# Designing a nanobody against the RelE toxin

The most distinctive residue of this site is a tryptophan, whose broad aromatic ring sits on a β-strand near a tyrosine, a flexible loop and a helix carrying positive charges. The target is the addiction module toxin RelE from Candidatus Taylorbacteria, and the binder is a nanobody.

Target sequence: MEYKIVPTKTFERTLKKLDRAVAKRALAKINKLRNNTGEIIRLHFTPKGLEGLYKYKIGEWRVLLWLDESKKEITLYRVGHRKEIYRNL

Starting nanobody: DVQLQESGGGLVQAGGSLRLSCAASGSISSLALVGWWRQAPGKEREFVARILGSRSPLLADSVKGRFTISIDSAENTLALQMNRLKPEDTAVYYCFALTEPFYWGQGTQVTVSS

Numbering runs sequentially along each chain, without an antibody scheme. All structures and outcomes here came from computational prediction, and none from an assay. Each candidate was compared with its parent, the best design up to that point.

## R50Y+L52I

Following R50Y+L52I, the target was predicted to be bound far more weakly than by the parent. In the parent's CDR2, Arg50 hydrogen-bonded to the backbone of target Glu51, and Leu52 rested against target Trp66 and Thr75. The candidate could not be placed reliably, so neither mutation could be singled out.

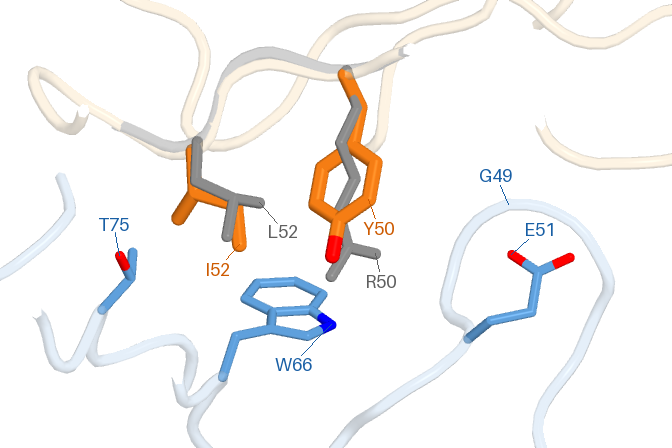
R50Y+L52I laid onto the parent's pose near target Glu51, Trp66 and Thr75, with old side chains gray, new ones orange and target residues blue. These views use one predicted model apiece and draw its polar contacts as dashes; the discussion ignores those that don't recur across predictions.

## R50N+F102L

The binding outlook for R50N+F102L was strongly negative in the model. Asparagine shortened the side chain that had reached target Glu51, while leucine replaced the CDR3 ring lying against target Pro47 and Leu50. No dependable structure emerged to show which change mattered.

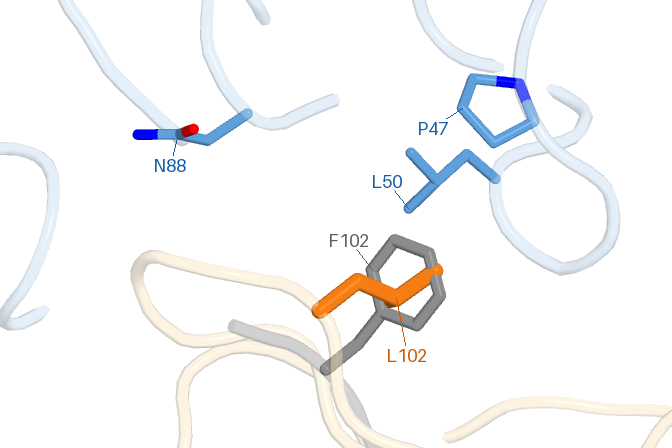
F102L beside target Pro47, Leu50 and Asn88.

## L33M+R55G

Of the parent and L33M+R55G, the better predicted binder was the parent, by far. Binder Leu33, in CDR1, had touched target Trp66. Binder Arg55, in CDR2, had leaned on target Val6, close to the like charge of Lys4. Glycine removed that charge along with the whole side chain, but the candidate's placement was too uncertain to interpret.

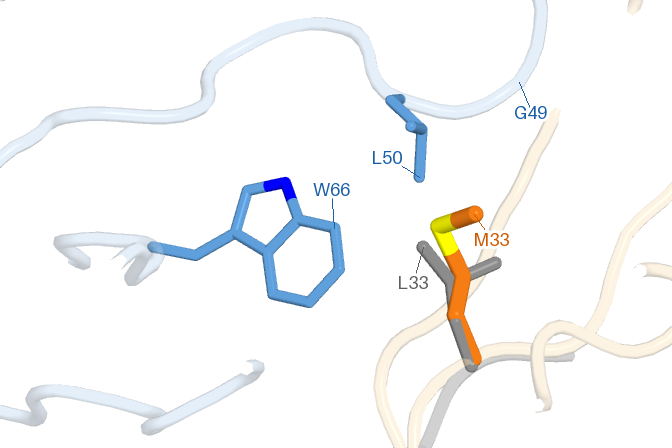
L33M near target Gly49, Leu50 and Trp66.

## S30D

Note that S30D was expected to strengthen the complex. Serine at this CDR1 position had simply touched target Lys9. Aspartate kept that contact and added a salt bridge, so charge pairing with the helix probably explained the gain. This candidate became the parent.

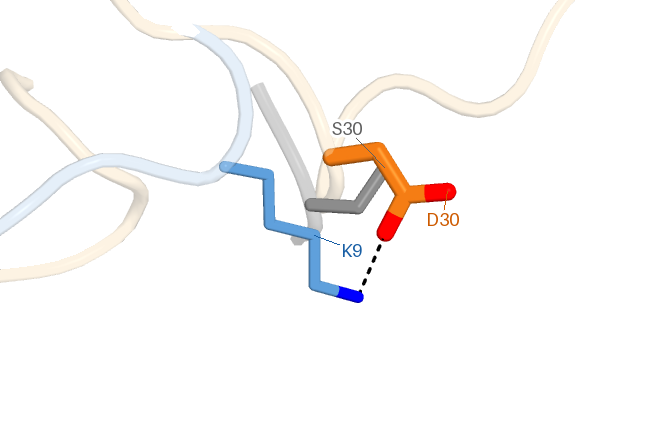
S30D next to target Lys9.

## R50F+R55F

With R50F+R55F, modelled binding fell far below the parent's. Two CDR2 arginines gave way to rings that could neither hydrogen-bond to target Glu51 nor carry a charge near target Lys4. The model found no convincing arrangement, leaving the cause open.

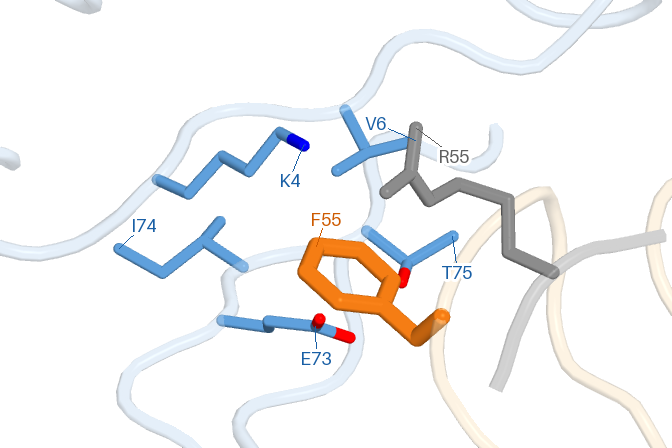
R55F laid onto the parent's pose near target Lys4, Val6, Glu73 and Thr75.

## S56N

For S56N, the predicted effect on binding was negative. Ser56, in CDR2, had hydrogen-bonded to target Glu73, and asparagine reached both Glu73 and Lys71. Elsewhere, binder Glu100 came to touch target Thr10 but lost its hydrogen bond to Tyr77. The larger side chain may have disturbed the wider fit, despite its extra local bond.

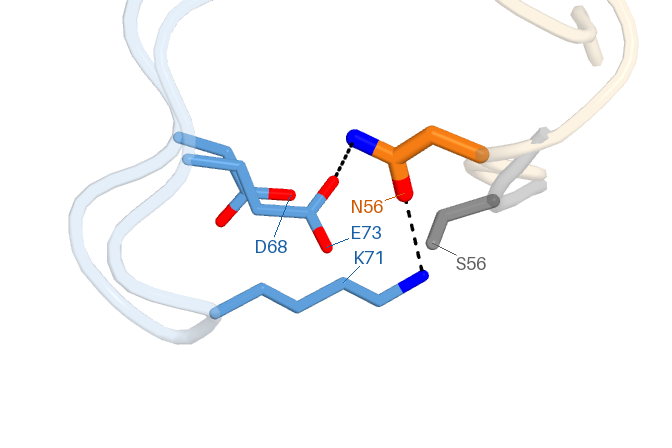
S56N among target Asp68, Lys71 and Glu73.

## S56D

Between S56D and the parent, the prediction heavily favored the parent. Aspartate formed a salt bridge with target Lys71 but gave up the hydrogen bond to Glu73, and binder Glu100 again let go of target Tyr77. Like asparagine, it may have been too large here, with the added cost of facing an acidic neighbor.

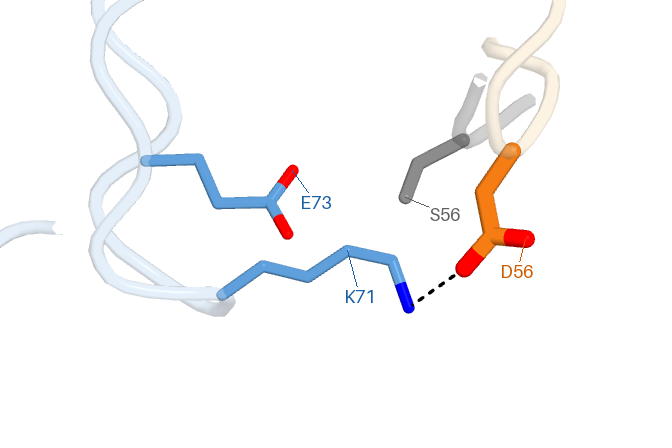
S56D near target Lys71 and Glu73.

## F96L+L98M

F96L+L98M was expected to weaken the complex greatly. In the parent's CDR3, Phe96 covered target Gly49 and Leu50, and Leu98 nestled among target Leu50, Trp66 and Tyr77. Both replacements were hydrophobic, yet no trustworthy complex resulted. Shape may have mattered on this patch, although the two mutations could not be separated.

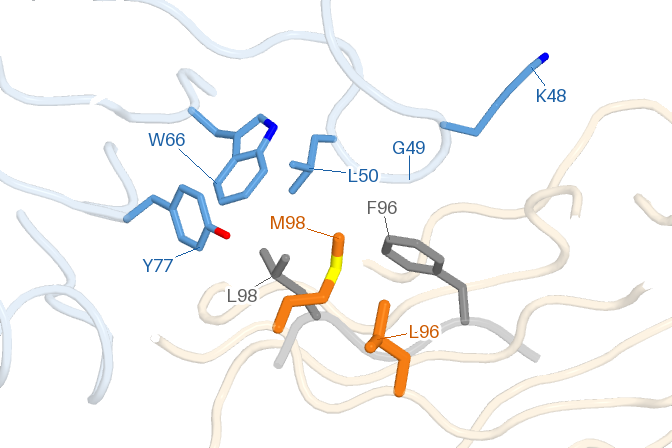
F96L+L98M near target Gly49, Leu50, Trp66 and Tyr77.

## G53N+T99D

After G53N+T99D, the target was predicted to be held better than by the parent. Gly53, in CDR2, had only grazed target Thr8, whereas asparagine settled against it and hydrogen-bonded to the backbone of Pro7. Thr99, in CDR3, had lacked a stable partner, whereas aspartate formed a salt bridge with target Arg13, a hydrogen bond to Thr10 and a backbone hydrogen bond to Tyr77.

Together, these new polar contacts apparently outweighed the hydrogen bonds lost from binder Pro57 to target Lys71 and from binder Glu100 to target Tyr77. Both mutations were carried forward.

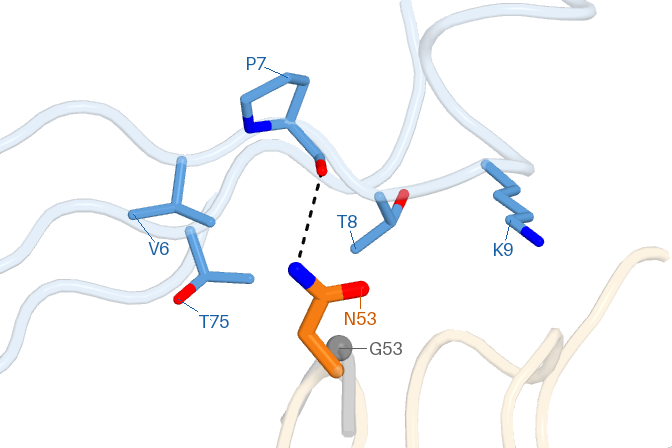
G53N beside target Val6, Pro7, Thr8 and Thr75.

## L33S+P101L

The computed outlook for L33S+P101L was much poorer than the parent's. Serine lost the contact that binder Leu33 had made with target Trp66. In CDR3, leucine lay against target Asn88, which Pro101 had hardly reached. Hydrogen bonds to target Glu51 and Thr10 also disappeared. Uncovering the tryptophan was a plausible cause, though it was not tested alone.

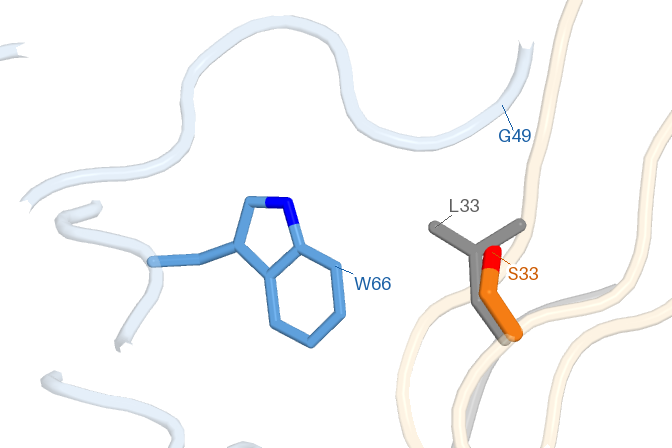
L33S near target Gly49 and Trp66.

## F102L

Of the parent and F102L, the parent was predicted to bind far better. Binder Phe102 had spanned target Pro47, Leu50 and Leu89, but leucine reached only Gly49 and Leu50. The nanobody shifted, and its Asp30 lost the salt bridge to target Lys9. The broad ring therefore seemed to help seat the whole binder.

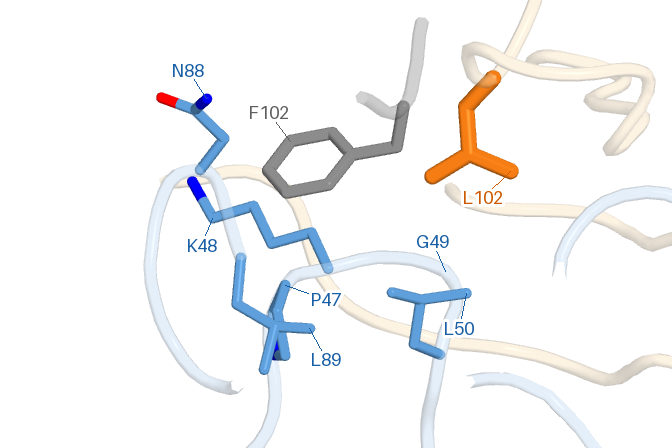
F102L near target Pro47, Gly49, Leu50 and Leu89.

## R50Y+F102W

Note that R50Y+F102W was expected to leave a much weaker complex. Tyrosine replaced the arginine that had bonded to target Glu51, and tryptophan enlarged the ring facing target Pro47, Leu50 and Leu89. The binding mode was unresolved. Every replacement of binder Arg50 had fared badly, but always alongside another mutation.

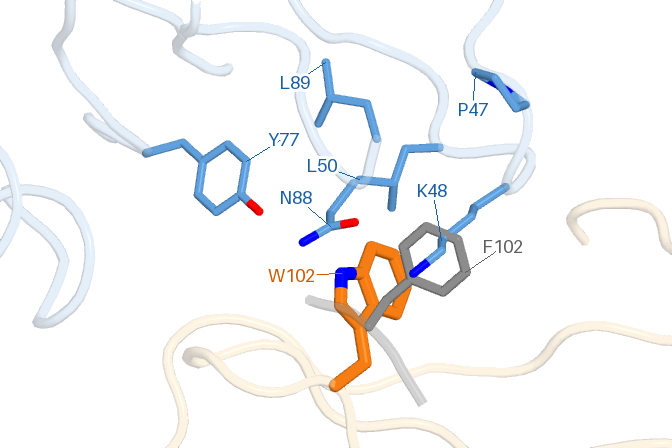
F102W near target Pro47, Leu50 and Leu89.

## L33M+P101R

Following L33M+P101R, predicted binding improved on the parent's. Methionine preserved the contact with target Trp66, and arginine lay against target Asn88, which proline had only brushed. Binder Asp30 traded its salt bridge with target Lys9 for a backbone hydrogen bond to Arg13. Binder Trp37 lost its bond to target Glu51 and gained contact with Lys48.

The credit could not be divided, but methionine was evidently acceptable in this setting, hinting that R55G had been the trouble in L33M+R55G. This candidate became the parent.

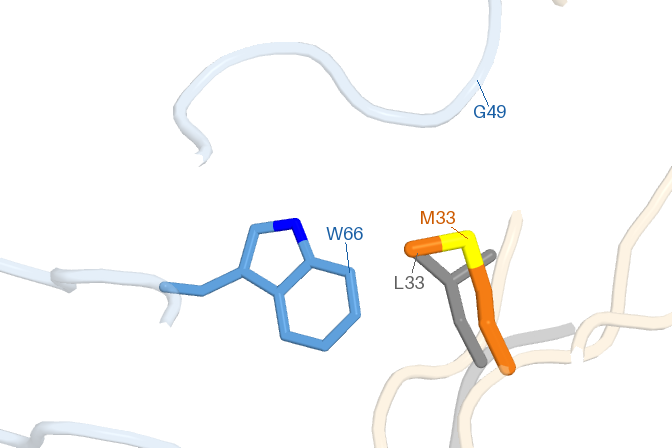
L33M beside target Gly49 and Trp66.

## L98I

The modelled binding outlook for L98I was unfavorable. Isoleucine still touched target Leu50 and Tyr77 but no longer reached Trp66. Binder Asp99 also lost its links to target Thr10 and Arg13, although binder Glu100 took up a salt bridge with Arg13. Branching closer to the backbone probably spoiled the fit that leucine had provided.

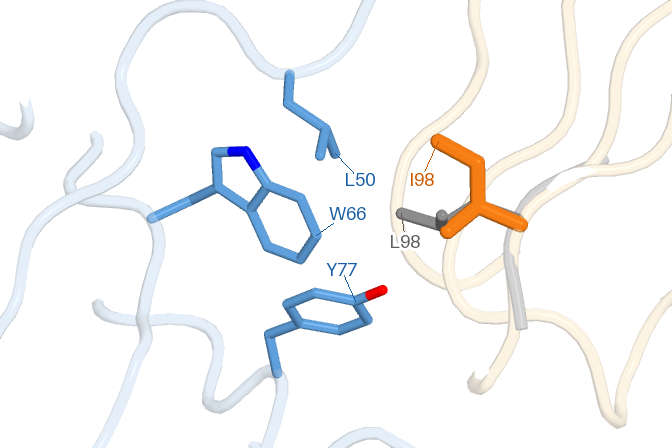
L98I among target Leu50, Trp66 and Tyr77.

## A32P+D99T

Comparing A32P+D99T with the parent, the model preferred the parent by a wide margin. In CDR1, proline kept alanine's contacts with target Thr8 and Tyr77 and added Trp66. Threonine at binder position 99 kept the backbone bond to target Tyr77 but lost those to Thr10 and Arg13. Binder Asn53 also released target Pro7. Removing the acid was a likely cost, though proline's rigidity could have contributed.

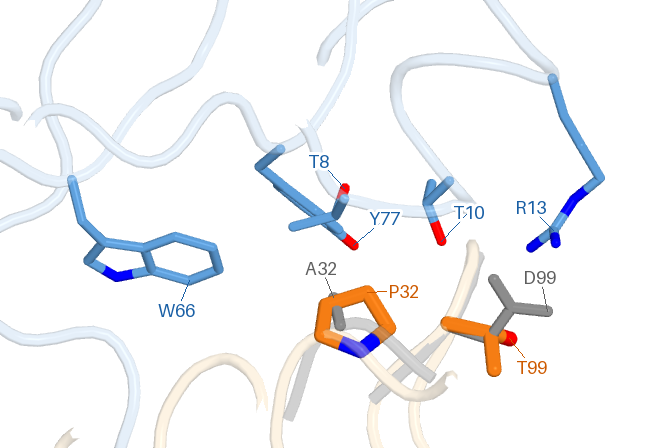
A32P+D99T near target Thr8, Thr10, Arg13, Trp66 and Tyr77.

## N53M

N53M was expected to weaken the complex. Methionine still touched target Thr8 but lost the contact with Thr75 and could not replace asparagine's hydrogen bond to the Pro7 backbone. Binder Arg55 also lost a salt bridge with target Glu73. This position appeared to need a compact hydrogen-bond donor more than hydrophobic bulk.

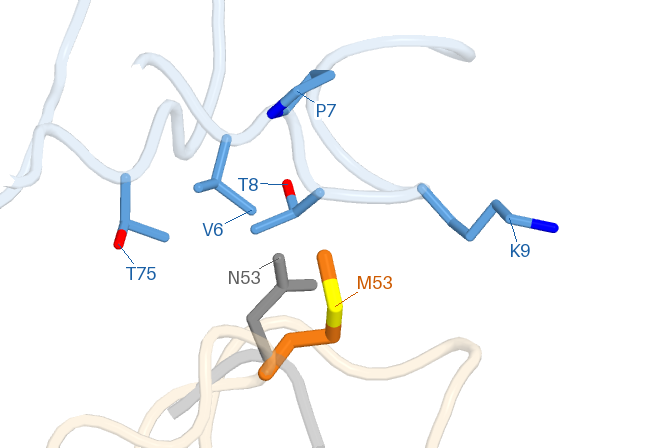
N53M beside target Pro7, Thr8 and Thr75.

## The final design

The best design carried S30D+L33M+G53N+T99D+P101R. It was predicted to bind far better than the starting nanobody, with a confidently modelled interface.

Final nanobody: DVQLQESGGGLVQAGGSLRLSCAASGSISDLAMVGWWRQAPGKEREFVARILNSRSPLLADSVKGRFTISIDSAENTLALQMNRLKPEDTAVYYCFALDERFYWGQGTQVTVSS

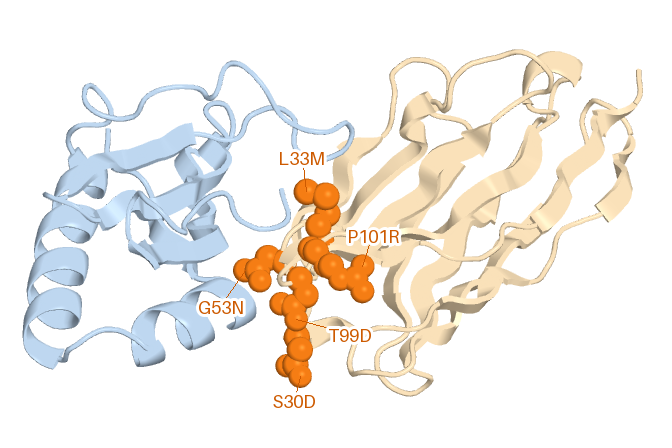
The final complex, with the target pale blue, the binder pale orange and the side chains that differ from the start as orange spheres.

## What this target wants from a binder

The predictions favored well-fitted hydrophobic side chains over target Leu50, Trp66 and Tyr77. Leucine suited binder position 98 better than isoleucine, and phenylalanine suited position 102 better than leucine. Leu52 and a methionine or leucine at position 33 completed the cover over target Trp66.

Around that core, the predictions favored short polar side chains: aspartates at binder positions 30 and 99 facing the target's basic helix, asparagine at 53 bonding to the target's Pro7 backbone, and serine at 56. Arginine at binder position 101, against target Asn88, was favored as part of a pair.

The changes to avoid, on this computed evidence, were reshaping the hydrophobic core, enlarging binder Ser56 and removing the polar groups at 53 and 99. Replacing binder Arg50 or Arg55 also looked risky, although neither was tested alone. A new salt bridge or hydrogen bond was no guarantee of better predicted binding when contacts elsewhere were lost.